# Designing a nanobody against a DUF6659 family protein

A phenylalanine in a surface loop is the landmark of this site, offering a binder both an aromatic ring and a backbone open to hydrogen bonding. It belongs to a DUF6659 family protein from Nitrosopumilus sp., and the binder is a 126-residue nanobody. All structures and binding effects described here are computed predictions, not measurements.

Target sequence: MTVLHSSNLNRLEEECNTILENDKIKFVGVINSLGNLIAGGFRKGIVQVVTDEVQKMMYMQLKLDLNMRKEYDELFGSVNYVVSNRKNADKISIPIGTYMILVITETNFDHELTIKKITSTFKPILDNYT

Starting nanobody: QVQLQESGGGLVQAGGSLTLSCAVSGLTSDNYVMGWFRQAPGKEREFVAAIRWAVGSAYYTDSVKGRFTISRDNAKNTVFLQMNSLKPEDTAVYYCAAFRSGRGYFYGSVEDVDYWGQGTQVTVSS

Here is the predicted structure of the unmutated complex.
Amino acid sequence: MTVLHSSNLNRLEEECNTILENDKIKFVGVINSLGNLIAGGFRKGIVQVVTDEVQKMMYMQLKLDLNMRKEYDELFGSVNYVVSNRKNADKISIPIGTYMILVITETNFDHELTIKKITSTFKPILDNYT
Amino acid sequence: QVQLQESGGGLVQAGGSLTLSCAVSGLTSDNYVMGWFRQAPGKEREFVAAIRWAVGSAYYTDSVKGRFTISRDNAKNTVFLQMNSLKPEDTAVYYCAAFRSGRGYFYGSVEDVDYWGQGTQVTVSS
């Protein structure tokens, strides 16, 4: 099955909004295999400074990075998540089936509980639509 | 500059159907969420439905789930609202709306809308 039902799409949006209630989280989004944002986004009030084309390229680059890491799955197991820690922000990439959950936070964010919450919330919704 | 023009409103009997259209011009990218809001007499403008222009994923307020369907046609730059099983309480002016994509949205704040249409009247008689 390649199409999410409207009730599941509503749930994805609602869960993204719930995650954004934490004011240290700047962005949470569900990104499909083509690099498109299908749910979520930035917190209200954050000014987006990159063009739409650059933003889509950034999503695709993160998707490709996750896919390239599968080369070592036989040695190390599948990837649970990737964290990019930078001076001004953290980016967390969480693969779920063919989807990626992207989270952007304040730098040095304590991410473990948030990743657990995101995985337990989004995996049941997304596993039926790979 | 994005411009929105609604059409398709009118008078319909309860249980009936209508399709609203919103002609969209001035889009420079597909990075928008398009939506419908409505305002009944004496009430505040309220969210009805939204669709992400790029992917077609949709979100609905609870009172219209299962009765209304939002869709879009990128080639014709048009957003649609198919309204079925209409009730007298659906009587309102319906507004097409646009938001830039990439924001979390839709806890009912009209202040988050970047562009509005002029509105089209839908009247559902009992």

Numbering is sequential along each chain, with no antibody scheme applied. At the start, G102 and G104 in the binder's CDR3 pair their backbones with that phenylalanine, target F42. In CDR2, R52 forms a salt bridge with target E13, while CDR1 meets target D52 and K56. Substitutions are always in the binder, and each mutant is made from the current lead, the best design so far.

Mutant 1. With F99R, G102F, Y105S and F106Y, predicted affinity goes up. Binder G102 offered only backbone hydrogen bonding to target F42, whereas F102 packs against target L37, F42, D52, Q55 and Y59. S105 takes over that backbone pairing, Y106 grazes target N17, and position 99 still has no steady partner. The new ring plausibly outweighs the loss of two CDR1 hydrogen bonds to target D52, though no substitution is tested alone. All four carry forward.

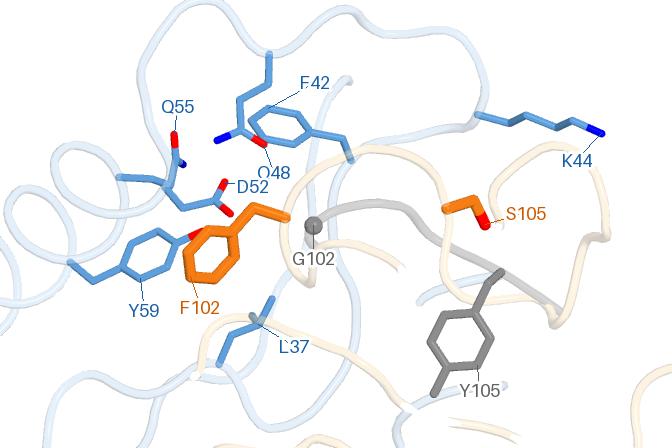
Y105S and G102F near target L37, F42, D52 and Q55, with old side chains in gray, new ones in orange and target residues in blue. Each close-up shows one of several predicted models, with close polar atoms joined by dashes; the description keeps to bonds found in a majority of the models.

Mutant 2. Carrying R103Y, the binder is predicted to bind better than the current lead. The arginine only brushed target F42 and Q48. The tyrosine lies against target F42, R43, K44 and I46 and hydrogen-bonds to the I46 backbone. A neutral ring probably suits this partly hydrophobic, partly basic loop better than another positive charge does. Nearby, binder R100 gains a hydrogen bond to target Q48, and F102 pairs with the F42 backbone while leaving L37 and D52. R103Y is kept.

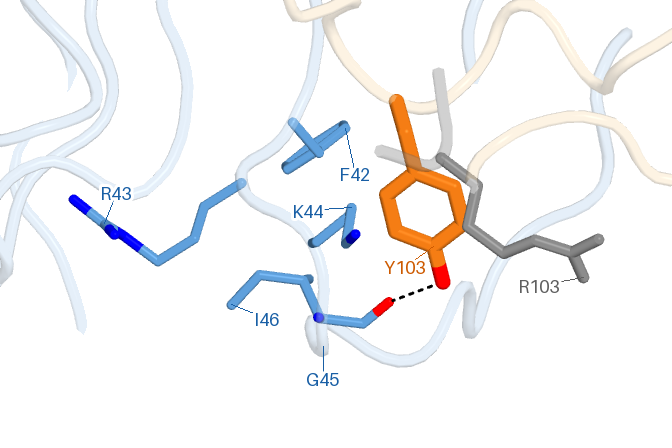
R103Y beside target F42, R43, K44 and I46, with the old binder laid onto the new pose.

Mutant 3. For R52F, Y59F, Y107F and D112R, the prediction is a large setback. No reliable binding pose emerges, so we can reason only from the old contacts. Binder R52 bridged to target E13 and hydrogen-bonded to the backbone at I38 and G40, which a phenylalanine side chain cannot do. D112R also turns a salt bridge with target K44 into a meeting of like charges. The two lost hydroxyls may matter less. The lead is unchanged.

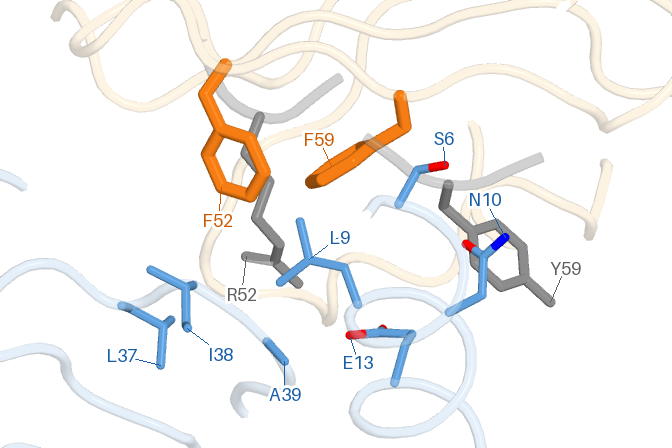
R52F and Y59F near target N10, E13, I38 and A39.

Mutant 4. Set against the current lead, the N31R, S57L, F102E and S105L variant is predicted to bind far worse. The model cannot place it with confidence. Binder F102 packed on target F42, I46 and Q48, and glutamate would bring a charge to that partly nonpolar surface. N31R also replaces a hydrogen-bonding partner of target D52. Either could be costly, as could the bulkier leucines near target L9 and N17. None is kept.

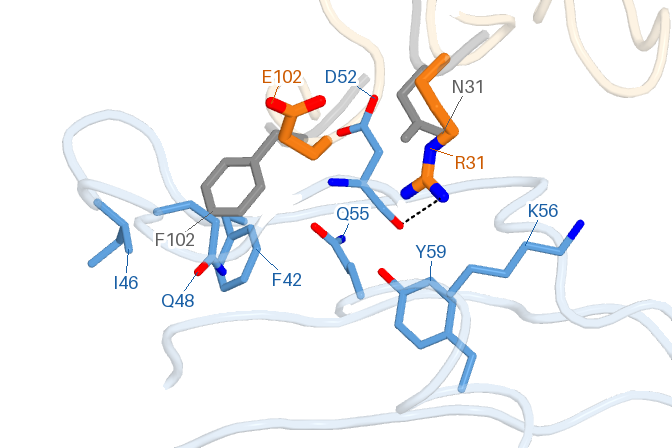
F102E and N31R near target F42, I46, Q48, D52 and K56.

Mutant 5. Predicted affinity for the S29R and Y107N variant rises. Binder S29 hydrogen-bonded to target D52, but R29 finds no lasting contact, and N107 skims target N17 much as the tyrosine did. Binder Y106 gains a hydrogen bond to the target K44 backbone, while F102 and Y103 lose some packing. These contacts do not readily explain the gain. Both substitutions join the lead.

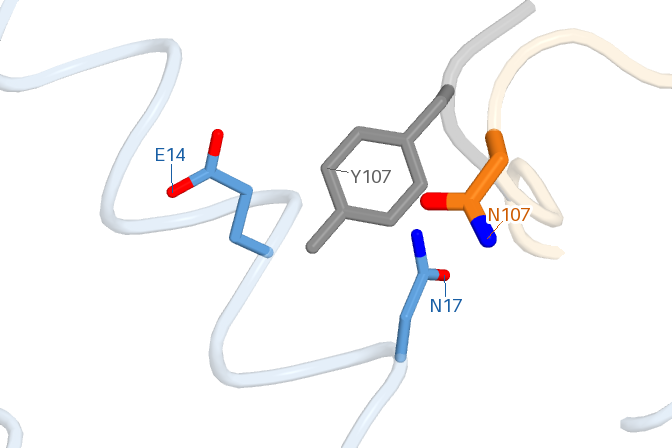
Y107N near target E14 and N17.

Mutant 6. With F102G and Y103V, the binder is expected to bind far worse than the current lead. Its pose is uncertain. The two rings covered target F42, K44, Q48 and Q55. Glycine has no side chain to offer, and valine is short and lacks a group to reach the target I46 backbone. Stripping so much contact from around F42 is the likely cause, and the lead keeps both rings.

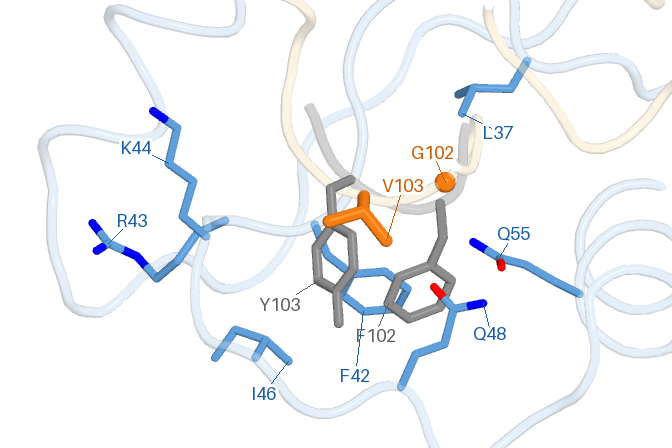
Y103V and F102G around target F42, K44, I46 and Q48.

Mutant 7. Taken together, S57M, Y59R and F102Y are a predicted improvement. Binder S57 touched target L9 and hydrogen-bonded to the I38 backbone. M57 trades that bond for packing on L4, L9 and I38, a hydrophobic patch well suited to a flexible nonpolar chain. Binder Y59 rested on target N10 and E13, whereas R59 hydrogen-bonds to N10 and packs on L9 and the acidic E13. Binder Y60 gains a backbone bond to target S6, and Y106 lets go of K44. Since Y102 repeats the contacts of F102, CDR2 seems the likelier source of the gain. All three carry forward.

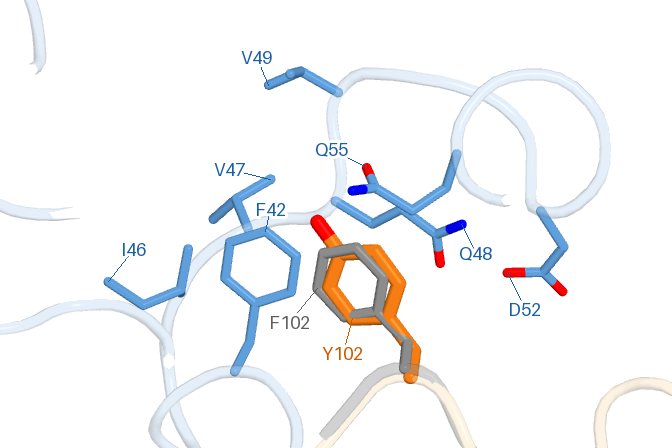
F102Y beside target F42, Q48 and Q55.

Mutant 8. The D30E, A58L and Y106L variant is judged to have far weaker predicted binding than the current lead. No dependable pose is found. Binder D30 and A58 sat at the margins, near target K56 and near S6 and L9 respectively, while Y106 packed on target N17. Leucine may crowd position 58 or replace the ring poorly at 106, but the effects cannot be separated. The lead stands.

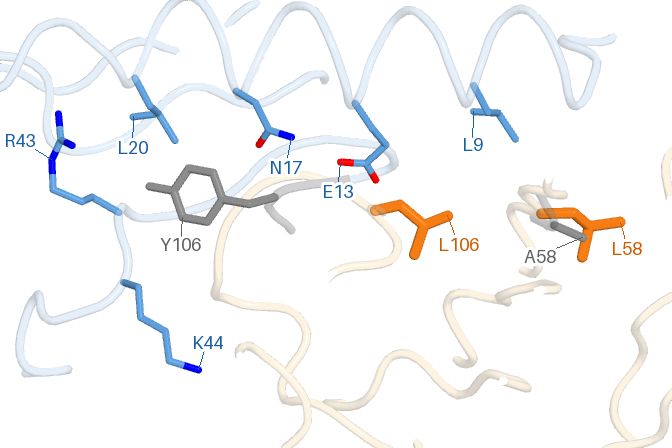
Y106L and A58L near target L9, E13 and N17, laid onto the earlier design's pose.

Mutant 9. With Y102F and D114Y, predicted affinity falls sharply. The complex is not modelled with confidence. Earlier leads had F102, making the same contacts with target F42, Q48 and Q55 as Y102, so suspicion falls on D114Y. Yet binder D114 only grazed target K44, and so light a contact explains little. Neither substitution is kept.

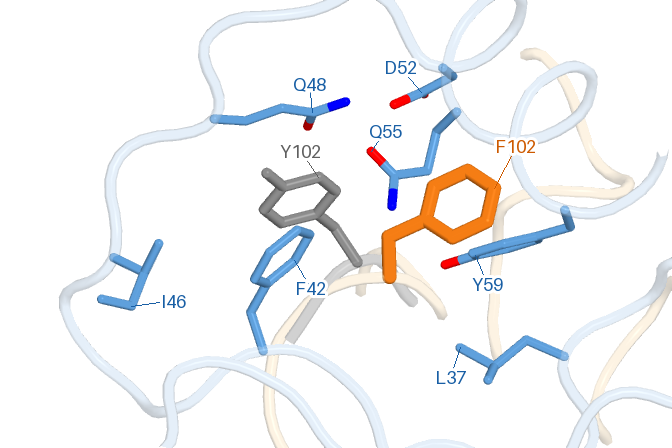
Y102F near target F42, Q48 and Q55.

Mutant 10. Carrying M57S, Y102G and Y106W, the binder is predicted to fall well short of the current lead. The pose shifts. Binder S57 retains target L9 but loses L4 and I38, G102 keeps only its backbone pairing with F42, and W106 does not hold the contact with N17. Binder N31 and Y60 lose hydrogen bonds too. New contacts from Y103 to target Q48 and from D112 to K44 apparently cannot offset thinner packing in three places. The mutant is dropped.

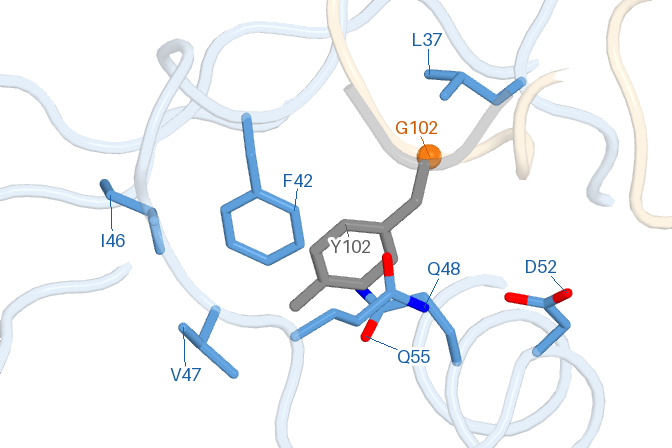
Y102G near target F42, Q48 and Q55.

Mutant 11. The prediction for R59S, S101M, Y103W and D112L is a major setback. Without a trustworthy pose, the causes are tentative. Serine is probably too short to span target L9, N10 and E13 as binder R59 did, and tryptophan may not reproduce Y103's bond to the target I46 backbone. Binder S101 and D112 had only glancing contacts. The lead stays as it is.

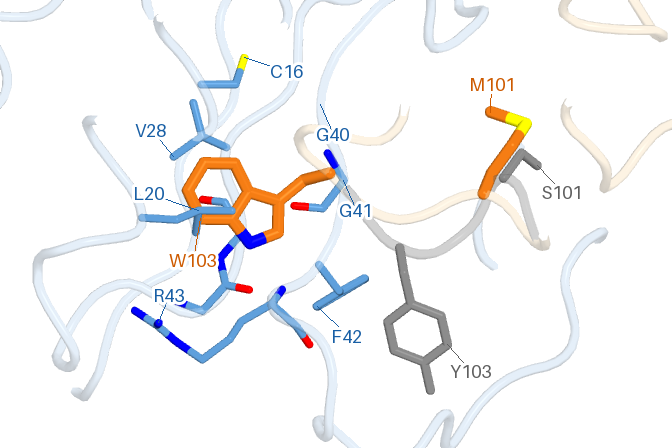
Y103W and S101M near target G40, G41, F42 and R43, laid onto the earlier design's pose.

Mutant 12. Compared with the current lead, the R99Y and Y106L variant comes out far worse in predicted binding. It has no convincing pose. Binder R99 lay at the edge of target E13, so tyrosine removes a possibly helpful charge. Y106L again takes the ring off target N17, as in mutant 8, though neither mutant isolates it. Both are discarded.

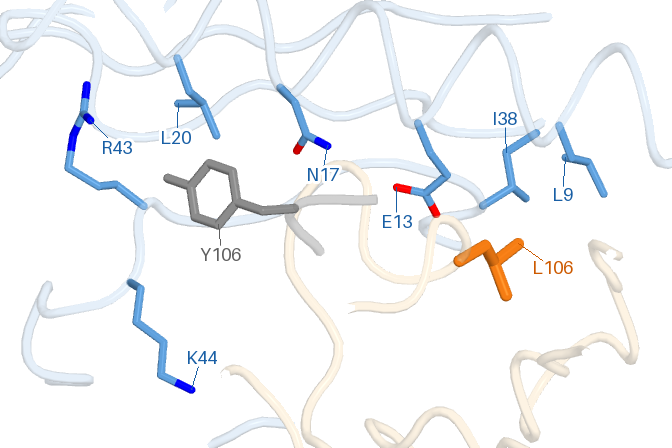
Y106L near target E13, N17 and L20, laid onto the earlier design's pose.

Mutant 13. Predicted affinity for the R52H, R59K and Y102D variant drops steeply. Its placement on the target is unresolved. Histidine is shorter than binder R52 and mostly uncharged, making it an unlikely partner for both target E13 and the nearby backbone. Lysine keeps the charge at 59 but has less hydrogen-bonding reach, and aspartate replaces a ring against target F42 with a charge. None carries forward.

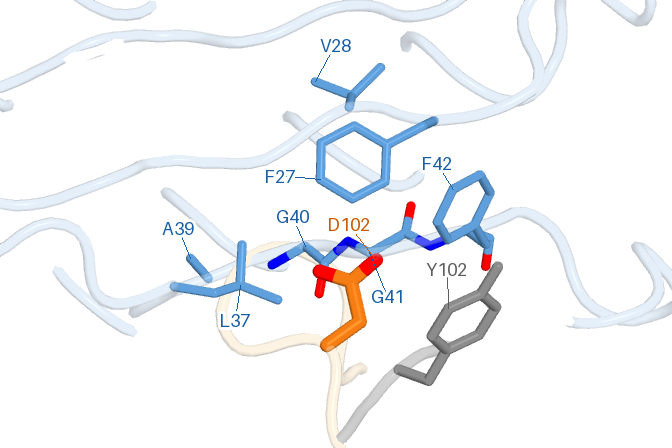
Y102D near target L37, G40, G41 and F42, laid onto the earlier design's pose.

Mutant 14. With A58T, Y103L and Y106L, the binder is expected to bind much more weakly than the current lead. Again no firm pose results. Leucine preserves hydrophobicity, but not the flat faces that met target F42, K44 and N17, nor the hydrogen bond from binder Y103 to target I46. Threonine adds bulk near target S6 and L9, to unknown effect. The lead is retained.

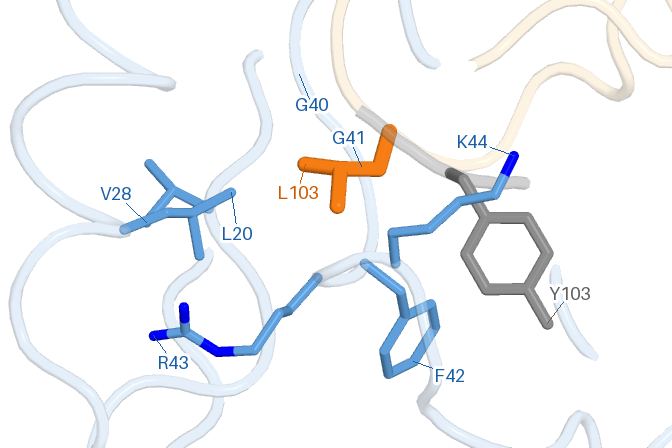
Y103L near target F42, R43 and K44, laid onto the earlier design's pose.

Mutant 15. On its own, Y103Q amounts to a large predicted setback. The tyrosine packed on target F42 and K44 and bonded to the I46 backbone, whereas glutamine merely brushes F42, I46 and Q48. Binder Y102 picks up packing, but R100 loses its bond to target Q48, and S105 and Y106 lose their hold on N17. Read with mutant 2, this suggests that a long polar chain cannot stand in for the tyrosine, which may also steady the rest of CDR3. Y103 stays.

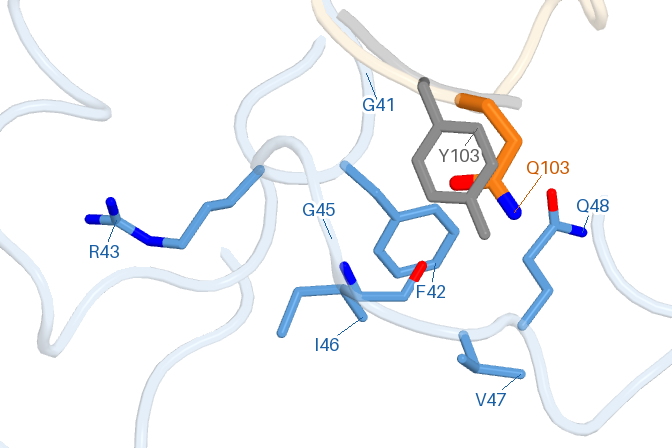
Y103Q beside target F42, I46 and Q48.

Mutant 16. Weighed against the current lead, the R52I and A58Q variant is predicted to be much the poorer binder. The model settles on no clear pose. Isoleucine could pack on target I38 and A39, but cannot supply binder R52's salt bridge to E13 or its bonds to the target backbone. Glutamine may also crowd target S6 and L9. Neither is adopted.

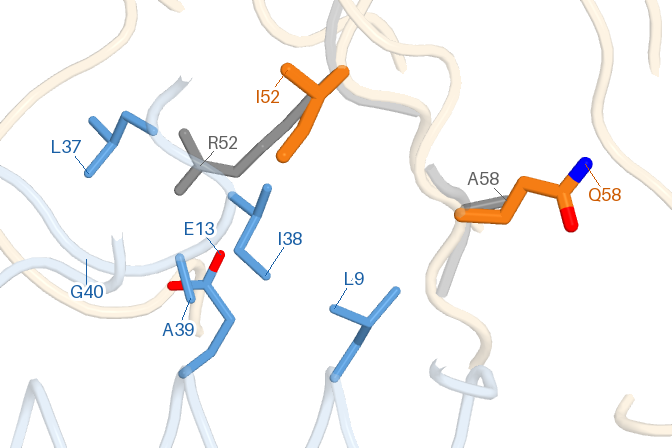
R52I and A58Q near target L9, E13, I38 and G40, laid onto the earlier design's pose.

Mutant 17. With R59K, Y103F, Y106Q and D114N, predicted affinity goes far down. The pose is too uncertain to read. Binder F103 keeps the ring but lacks the hydroxyl that presumably bonds to target I46. Q106 gives up the ring on target N17, K59 may lose the bond to N10, and N114 removes a negative charge near K44. Modest losses may add up, and the lead is unchanged.

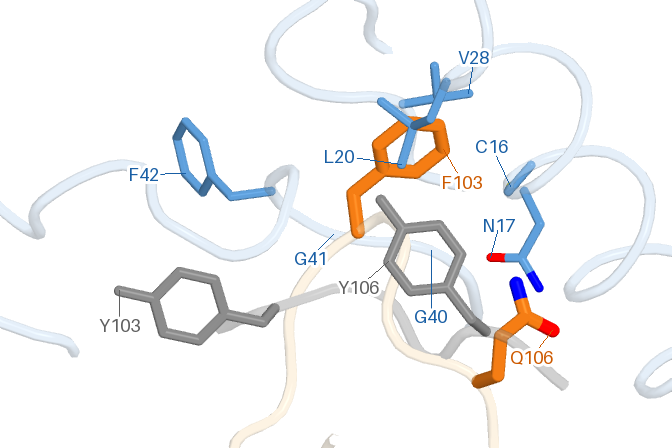
Y103F and Y106Q near target N17, G41 and F42, laid onto the earlier design's pose.

The best design overall is mutant 7, which has a confidently modelled interface and is predicted to bind far better than the start. It carries S29R, S57M, Y59R, F99R, G102Y, R103Y, Y105S, F106Y and Y107N.

Final nanobody: QVQLQESGGGLVQAGGSLTLSCAVSGLTRDNYVMGWFRQAPGKEREFVAAIRWAVGMARYTDSVKGRFTISRDNAKNTVFLQMNSLKPEDTAVYYCAARRSYYGSYNGSVEDVDYWGQGTQVTVSS

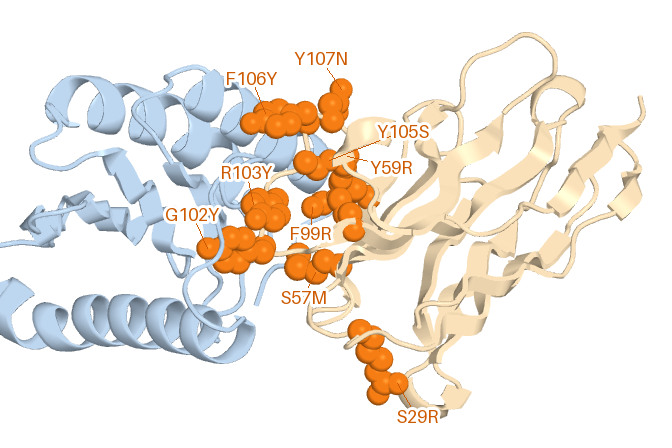
The whole final complex, with the target in pale blue, the binder in pale orange and side chains that differ from the start as orange spheres.

The predictions favor a binder that surrounds target F42 with aromatic rings while pairing with its backbone through binder residues 102 and 104. Tyrosine at 103 has the firmest support, since two single substitutions test it. Position 102 appears to suit either phenylalanine or tyrosine.

The remaining preferences are inferred from contacts and combined substitutions. In CDR2, they are arginine at 52 for target E13 and the I38 and G40 backbone, methionine at 57 for the L4, L9 and I38 patch, and arginine at 59 for N10 and E13. Binder Y106 covers target N17, while N31 and R100 give target D52 polar partners.

The predictions argue against replacing Y103 with a flexible polar side chain. Less directly, they also discourage glycine or an acid at 102, giving up R52 or Y106, and enlarging A58.